Interviewer: What does the binder have to cover on this target?

Designer: The target is a YlbF family regulator from Oscillospiraceae, and the surface in question is built from helices. Greasy and aromatic side chains form much of it, with arginines, acids and small polar residues between them. A binder has to fill the greasy parts and answer the charges.

Interviewer: Which sequences are we starting from?

Designer: The target chain is this: MADLMEMAKQLGKELQKDERYLAFQKATLDNDNDTELQTLIADFNQKRLDLSNAEDSGEEDTDRLAALNDSVQETYSKIMSRQSMIDYQAARARFEQLLDGINRVIAMSAAGQDPDSYDPNAIAGGCSGNCSGCAGCC

The binder is a nanobody, numbered straight along its chain rather than by an antibody scheme: DVQLVESGGGLVQPGGSLRLSCAASESIFGLNSMAWYRQGPGEQRELVAVISIFGRTTYADSVKGRFTISRDNAKNMVYLLMSNLRPEDTAVYYCNRLLGIPWGQGTQVTVSS

Computed backbone of the complex, before any changes:
């Protein structure tokens, strides 16, 4: 009988050699080294905090709240349009897809289903993305 | 919806140390840069420290050399080790994903003699 923990450790070692892991690691470093991007992120965080503080204090000026929200959204759009952020998000998504696939095979097996029936192109269990924060939903 | 729970705050004398903890309810924590923020009395919140998923850290100038951010991805935990604390560090401390919107309740740190 195979040692399940040893297999899990081997999976971890193989994950660290996978091109998707390495690409995500490189994209994270490139993202961190993009100083203009980091300035935008700092600006976004400050504007997000300004909005949160206004909401927490019961700000009644709806035009000011709308302006703060617009400013947050504008800065977010600038962040997401930078090439280093685009590359980071793509690399992260590819690696997340790998991890989600592994987790789904494990979940299928734990539920008594055949792990060989896993289809990476299928929508997981009929979930359309509506089931935020719910493990095994739909 | 990710829930973030800050803990470890308290009353400490100047020069003292505290270690703050941040726990996430979901594994999404492990693939994100995480940050600590603080909001002092009558002040706006400010970014204190950032840690990437692979461990690279950055700090606000006001805390550099005194605070250390770290993470344990297996436990979905982020920590902020605060040393040589000053009265100016008195604040509610919050953790979040670097681009995350929802805030937790935070944990109060009070530095006073």
């Amino acid at each position: 009988m195979a040692d399940l923990m040893e297999m899990a450790k081997q999976l971890g070692k193989e994950l660290q050699k996978d091109e998707r892991y390495l690409a995500f690691q490189k994209a994270t470093l490139d993202n961190d080294n993009d100083t203009e991007l980091q300035t935008l992120i700092a600006d976004f965080n400050q504007k997000r905090l300004d909005l949160s503080n206004a909401e927490d204090s019961g700000e009644e000026d709806t035009d000011r709240l709308a302006a703060l929200n617009d400013s947050v959204q504008e800065t977010y759009s600038k962040i997401m349009s930078r090439q280093s952020m685009i590359d980071y998000q793509a690399a992260r998504a590819r690696f997340e897809q790998l991890l989600d696939g592994i987790n789904r095979v494990i979940a299928m097996s734990a539920a008594g289903q055949d792990p060989d029936s896993y289809d990476p192109n299928a929508i997981a269990g009929g979930c359309s993305g509506n089931c935020s924060g719910c493990a095994g939903c739909c | 919806d990710v829930q973030l729970v800050e803990s470890g705050g308290g009353l400490v004398q100047p020069g003292g140390s505290l270690r703050l903890s941040c726990a996430a309810s979901e594994s999404i924590f492990g693939l994100n840069s995480m940050a600590w923020y603080r909001q002092g009395p009558g002040e706006q919140r400010e970014l204190v420290a950032v840690i990437s998923i692979f461990g690279r850290t950055t700090y606000a100038d006001s805390v550099k050399g005194r605070f250390t951010i770290s993470r344990d991805n297996a436990k979905n935990m982020v920590y902020l080790l605060m040393s040589n604390l000053r009265p100016e560090d008195t604040a509610v401390y919050y953790c979040n994903r670097l681009l995350g919107i929802p805030w937790g309740q935070g944990t109060q740190v009070t530095v006073s003699s």

Every structure and outcome here is computed: each verdict comes from a model's predicted interface, and no experiment has confirmed any of them. The starting nanobody has no reliable predicted placement on the target.

Interviewer: Start in CDR2, with Phe54→Leu and Arg56→Phe together. Is that variant going to bind the target worse?

Designer: Yes, worse, according to the prediction. The swaps trade an aromatic for a smaller greasy residue and a positive charge for an aromatic. Neither the old nor the new binder settles into a trustworthy pose, so contacts can't explain the drop. The start remains the best design so far.

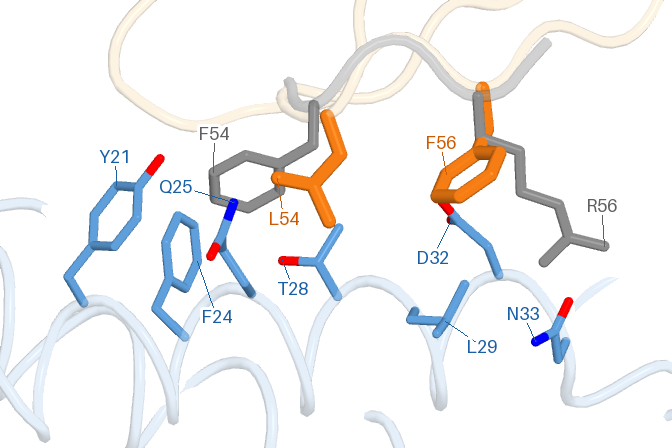
Phe54→Leu and Arg56→Phe near target residues Tyr21, Phe24, Thr28 and Asp32, with old side chains gray, new ones orange and the target's blue. Throughout, dashed lines are the polar contacts of just the one model drawn; only those that persist from model to model count as bonds in the text.

Interviewer: What happens to affinity for the target when Phe54→Val and Arg56→Tyr are introduced into the binder?

Designer: Predicted affinity falls. Position 54 again loses its aromatic ring, and 56 again loses its positive charge. The placement is still unreliable before and after, so the cause stays open, and the start is kept.

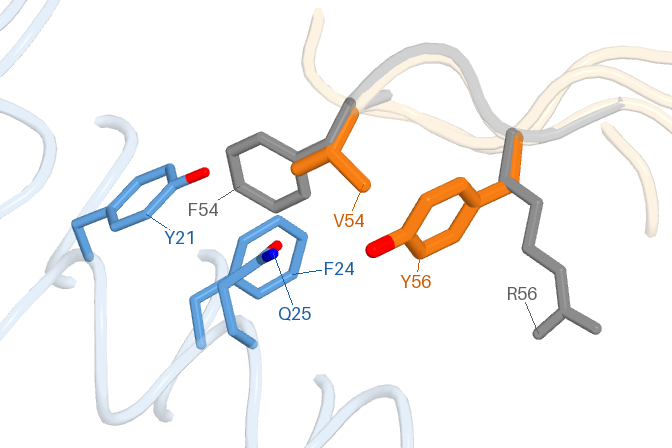
Phe54→Val and Arg56→Tyr near target residues Tyr21, Phe24 and Gln25, with the old binder laid onto the new pose.

Interviewer: Move to CDR3. Characterise the effect of Leu98→Phe with Ile101→Phe on binding to the target.

Designer: Unfavourable: binding is predicted to suffer. Both swaps put a bulky aromatic where a branched aliphatic side chain was. With no dependable pose on either side, I can't say which one hurts, or how. The start stands.

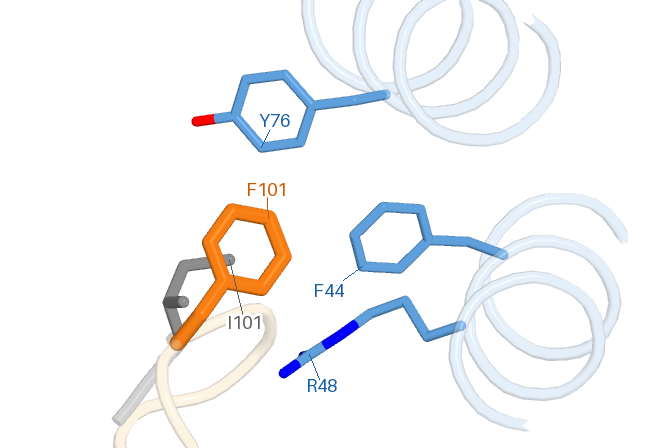
Ile101→Phe near target residues Phe44, Arg48 and Tyr76.

Interviewer: Back to CDR2, with a single swap, Ile53→Pro. Does the binder bind the target better with it?

Designer: Yes, better, in the model's estimate. A usable pose now appears, with Pro53 resting against the target's Phe24 and Thr28. Proline's stiffness may suit this spot, though without an earlier pose to compare, that is a guess. This variant becomes the best design so far, and Pro53 is carried forward.

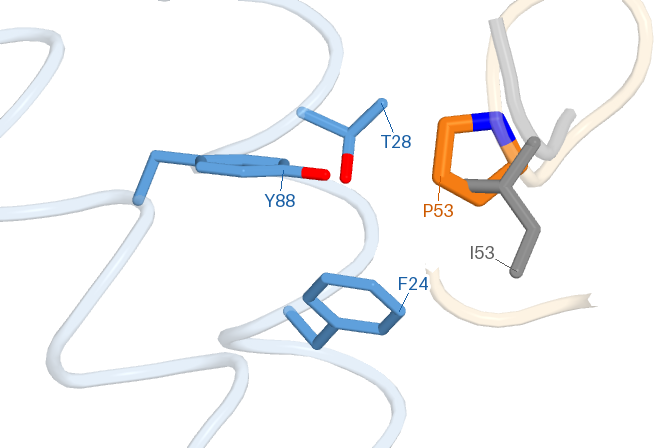
Ile53→Pro near target residues Phe24, Thr28 and Tyr88.

Interviewer: On that background, rate Arg56→Ser plus Leu98→Phe as a modification to the binder's binding.

Designer: Harmful, most likely, and by a large margin. In the best design so far, Arg56 lies against the target's Asp32 and Leu98 against its Ile41. The variant loses its reliable pose altogether. Serine has no charge to offer Asp32, which may contribute, but the pair can't be separated. Both swaps are dropped.

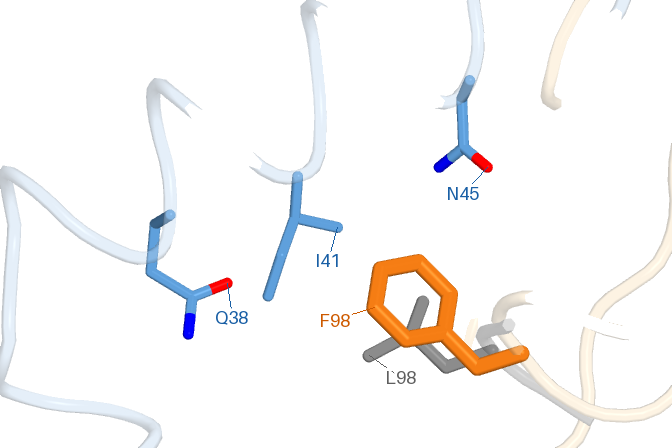
Leu98→Phe near target residues Gln38, Ile41 and Asn45.

Interviewer: Is Pro53→Leu with Phe54→Met something I'd regret ordering, binding-wise?

Designer: Probably; binding is predicted to get much worse. Phe54 sits among the target's Tyr21, Phe24, Gln25 and Thr28, beside Pro53 on Phe24 and Thr28. With both replaced, the confident placement disappears. Methionine is greasy but not aromatic, so it may be a poor stand-in for Phe54; the leucine could equally be at fault. Pro53 and Phe54 stay.

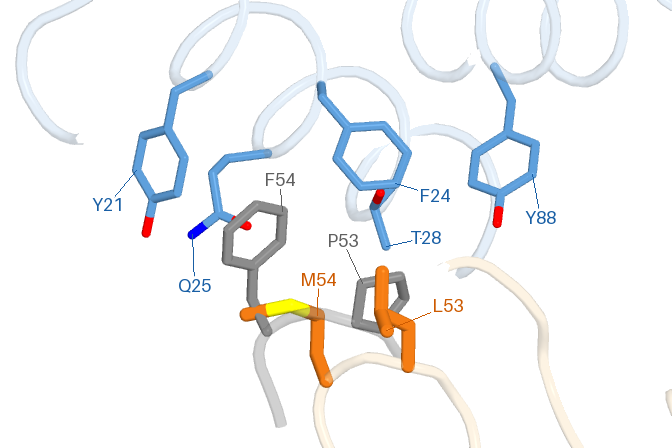
Pro53→Leu and Phe54→Met near target residues Tyr21, Phe24, Thr28 and Tyr88.

Interviewer: Now Arg56→Lys and Leu98→Arg. Is this variant going to bind the target worse?

Designer: Yes, far worse, as modelled. Lysine keeps the positive charge facing Asp32, while arginine puts a charge where Leu98 meets the greasy Ile41. That second change looks the more suspect, but it's only an inference, since the pose is lost and the swaps came together. Neither is kept.

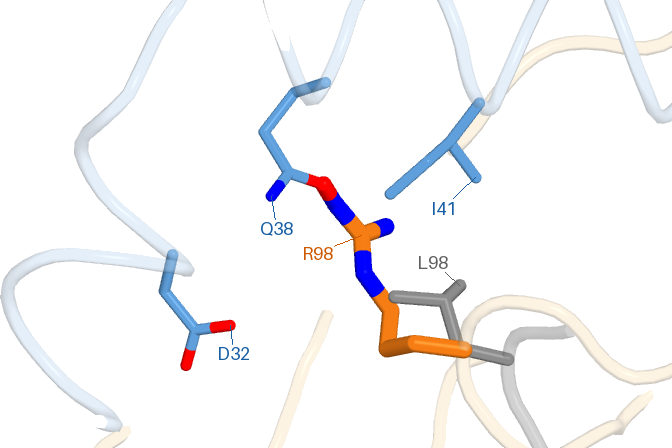
Leu98→Arg near target residues Asp32, Gln38 and Ile41.

Interviewer: What happens to affinity for the target when Asn96→Ser and Pro102→Ala, both in CDR3, are introduced?

Designer: Predicted affinity rises. Neither old residue holds a steady contact. Ser96 now hydrogen-bonds to the target's Arg48, and so does the backbone of Ala102. The backbones of Leu98 and Ile101 also gain hydrogen bonds, to Asn45 and Arg48. Small residues may let the loop come close, but the two swaps share the credit. Both are carried forward in the new best design so far.

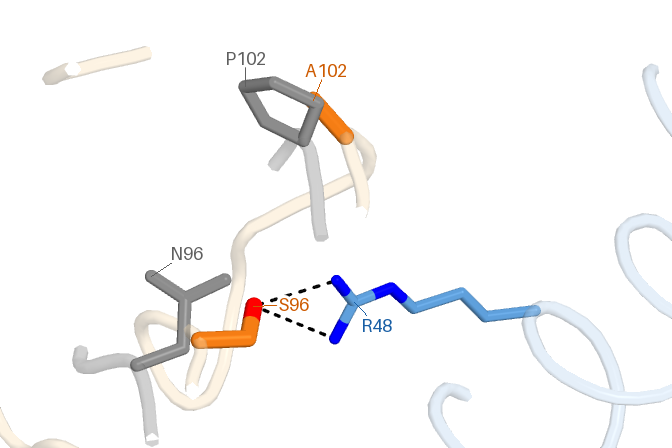
Asn96→Ser and Pro102→Ala near target residue Arg48.

Interviewer: Characterise the effect of Asn32→Arg in CDR1, paired with Ser52→Gly in CDR2.

Designer: Favourable: binding is predicted to improve. Asn32 hydrogen-bonds to the target's Arg92. Arg32 lies along Arg92 instead, an awkward pairing of like charges, but it also forms a salt bridge with Glu96, which may outweigh that. Ser52 only grazes Thr28 and Asp32, and Gly52 touches nothing steadily. A backbone hydrogen bond from Leu31 to Tyr88 is lost. Both swaps go forward, with the credit undivided.

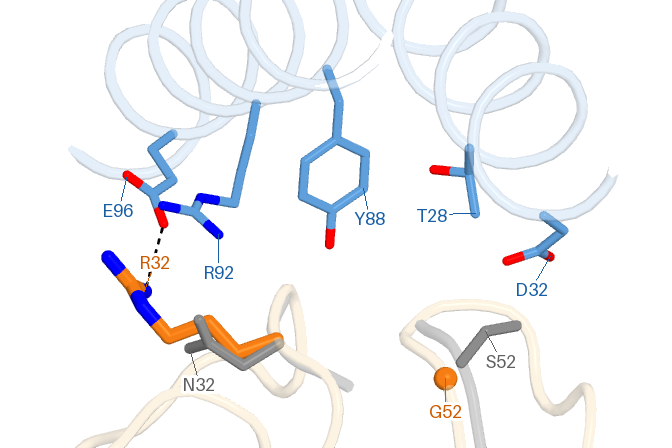
Asn32→Arg and Ser52→Gly near target residues Thr28, Asp32, Arg92 and Glu96.

Interviewer: Does the binder bind the target better with Leu31→Phe in CDR1 and Leu99→Gly in CDR3?

Designer: No, much worse, by prediction. Leu31 nestles against the target's Phe24, Arg92, Phe95 and Glu96, while Leu99 fills in against Ile41, Phe44 and Ile79. The variant has no dependable pose. Glycine has no side chain to cover that greasy patch, a likely reason, though this pair alone doesn't prove it. The best design so far is unchanged.

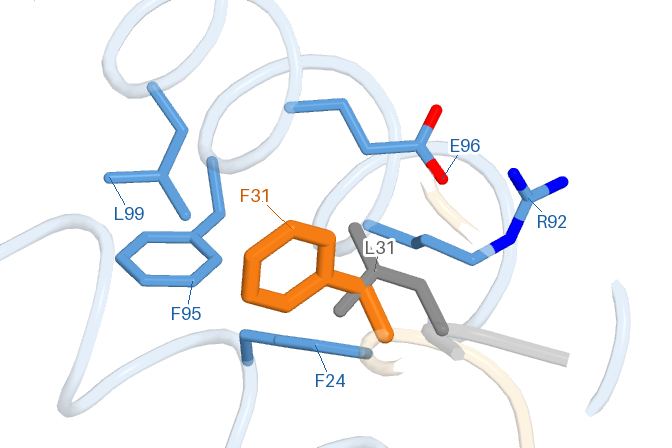
Leu31→Phe near target residues Phe24, Arg92, Phe95 and Leu99.

Interviewer: Rate Phe54→Val with Ser96→Thr.

Designer: Harmful, most likely, and strongly so. Val54 keeps only Thr28, losing Tyr21, Phe24 and Gln25. Thr96 still hydrogen-bonds to Arg48 and leans on it too. Leu31's backbone regains its bond to Tyr88, while Leu98's bond to Asn45 goes. The smaller side chain at 54 is the plainer suspect, but the swaps aren't separated. Neither is kept.

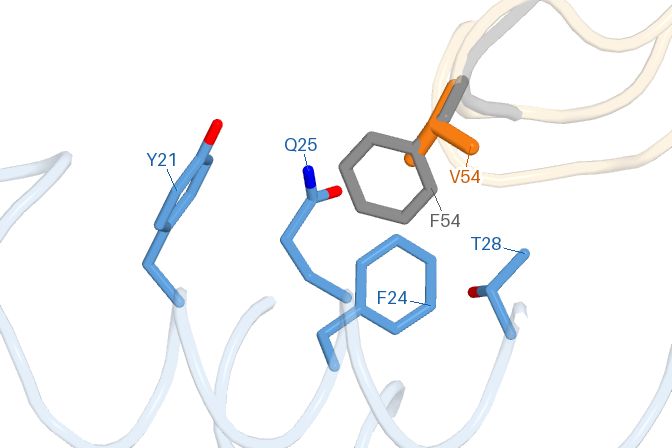
Phe54→Val near target residues Tyr21, Phe24, Gln25 and Thr28.

Interviewer: Is Ser96→Trp with Ile101→Asn something I'd regret ordering, binding-wise?

Designer: Probably; binding is predicted to get worse. Trp96 covers Asn45 and Arg48 but gives up serine's hydrogen bond. Position 101 goes from light contact with Arg48 and Gln73 to a brush with Arg48. In the framework, Tyr37 loses a hydrogen bond to Arg48, and Arg45 loses bonds to Ser52 and Asn53. Tryptophan's bulk may be pushing the binder out of place. Ser96 and Ile101 stay.

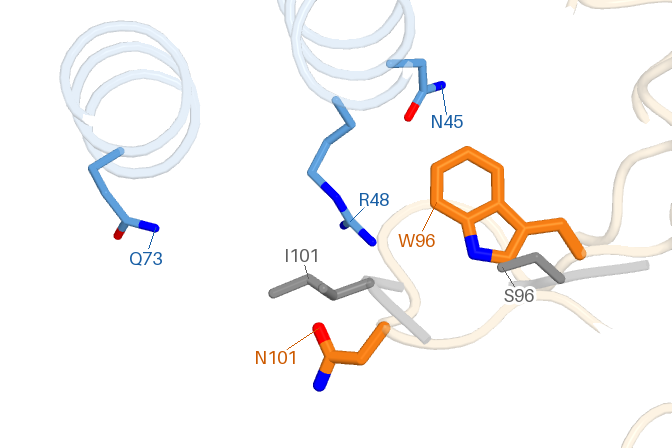
Ser96→Trp and Ile101→Asn near target residues Asn45, Arg48 and Gln73.

Interviewer: Then Phe54→Leu and Ile101→Glu. Is this variant going to bind the target worse?

Designer: Yes, worse, the model suggests. Leu54 still reaches Gln25 and Thr28 but loses the aromatic Tyr21 and Phe24. Glu101 gains a hydrogen bond to Gln73, and Leu31's backbone and Pro53 both pick up Tyr88. Those gains evidently don't compensate, perhaps because leucine fills less of the space at 54. The best design so far holds.

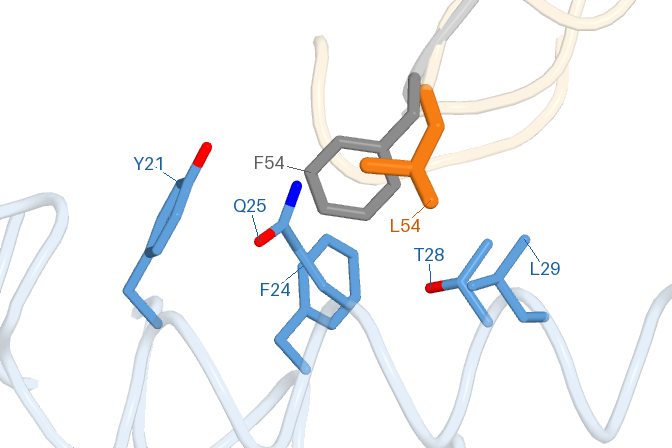
Phe54→Leu near target residues Tyr21, Phe24, Gln25 and Thr28.

Interviewer: What happens to affinity for the target with Pro53→Ile and Ser96→Glu?

Designer: Predicted affinity falls. Ile53 keeps Phe24 but loses Thr28. Glu96 hardly meets Arg48, despite the opposite charge, and the backbone hydrogen bond from Arg97 to Arg48 is lost as well. So a charge match on paper doesn't guarantee a contact. Both swaps are dropped.

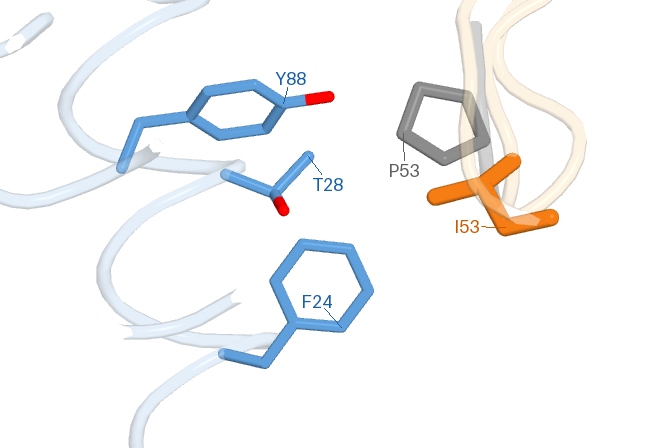
Pro53→Ile near target residues Phe24, Thr28 and Tyr88.

Interviewer: Take Leu31→Phe by itself. Characterise its effect on binding to the target.

Designer: Neutral: binding is predicted to be essentially unaltered. Phe31 keeps all of leucine's neighbours, Phe24, Arg92, Phe95 and Glu96, and adds Leu99 and a backbone hydrogen bond to Tyr88. Both side chains are greasy, which seems to be enough here. With no clear gain, Leu31 is retained.

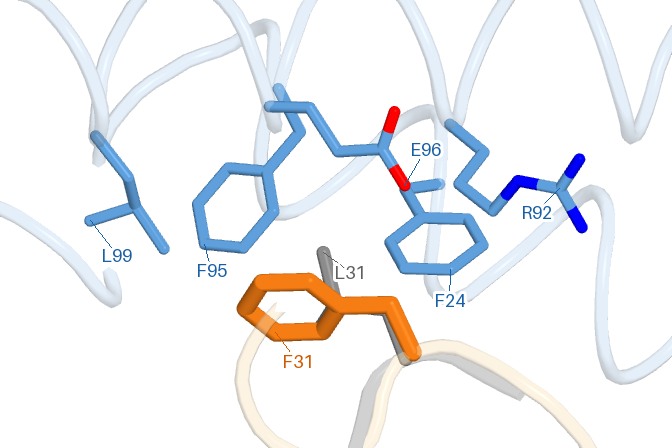
Leu31→Phe near target residues Phe24, Arg92, Phe95, Glu96 and Leu99.

Interviewer: Does the binder bind the target better with Leu31→Glu and Arg56→Tyr?

Designer: No, worse, by prediction. Glu31 only skims Tyr88 and Arg92, and Tyr56 gives up the salt bridge to Asp32. Arg32 also loses Arg92 and its salt bridge with Glu96. Phe29 moves onto Phe95 and Glu96, and Gly30's backbone bonds to Tyr88, without making up the difference. An acid is a poor match for the greasy surface Leu31 covers, though Arg56 may matter as much. Neither swap is kept.

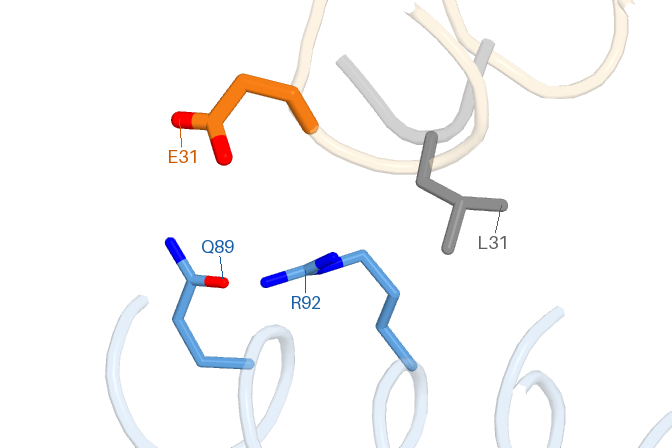
Leu31→Glu near target residues Gln89 and Arg92, with the old binder laid onto the new pose.

Interviewer: And Gly30→Ser, also in CDR1? Rate it.

Designer: Neutral, most likely. Neither glycine nor serine holds a steady contact at 30, and although Ile28 gains a touch on Glu96, the prediction hardly shifts. Gly30 stays.

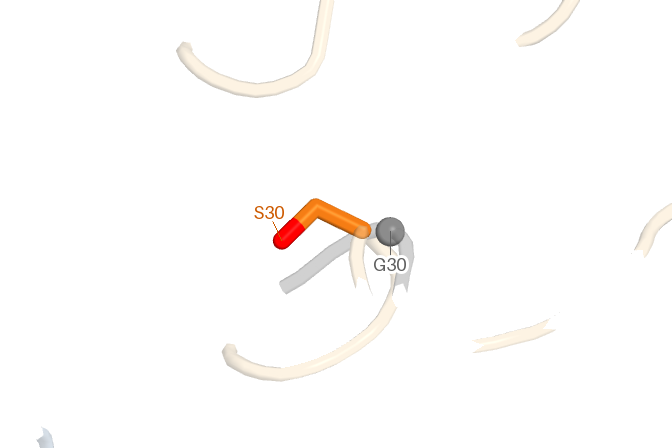
Gly30→Ser, with no target residue close enough to be drawn.

Interviewer: So which design is best overall?

Designer: The one carrying Ile53→Pro, Asn96→Ser, Pro102→Ala, Asn32→Arg and Ser52→Gly. It is predicted to be far better than the start, with moderate confidence in its interface: DVQLVESGGGLVQPGGSLRLSCAASESIFGLRSMAWYRQGPGEQRELVAVIGPFGRTTYADSVKGRFTISRDNAKNMVYLLMSNLRPEDTAVYYCSRLLGIAWGQGTQVTVSS

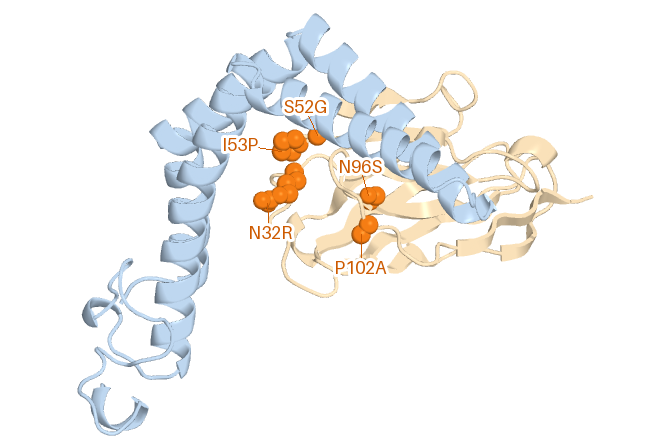
The whole final complex, target pale blue and binder pale orange, with side chains that differ from the start as orange spheres.

Interviewer: What does this target want from a binder?

Designer: The predictions favor greasy side chains at three places: 31, against Phe24 and Phe95; 98, on Ile41; and 99, over Ile41, Phe44 and Ile79. At 31, leucine and phenylalanine do equally well, which shifts suspicion for the earlier collapse towards Leu99→Gly, unless the pair clashed. Keep Phe54: leucine, valine and methionine all came out worse, though always with a partner swap. Pro53 is the one gain seen in isolation.

For charge, arginine at 56 faces Asp32 and arginine at 32 reaches Glu96. No replacement at 56 helped, not even lysine, but each came in a pair. At 96, small serine suits Arg48; threonine, tryptophan and glutamate all arrived in losing pairs. The framework helps too, with Arg45 bridging to Asp56 and Trp103 covering Arg48, Leu49 and Ser52.

What to avoid, then, is shrinking Phe54, placing charge at 31 or 98, or adding bulk at 96. Treat those as leanings, since most rest on paired swaps and all rest on computation.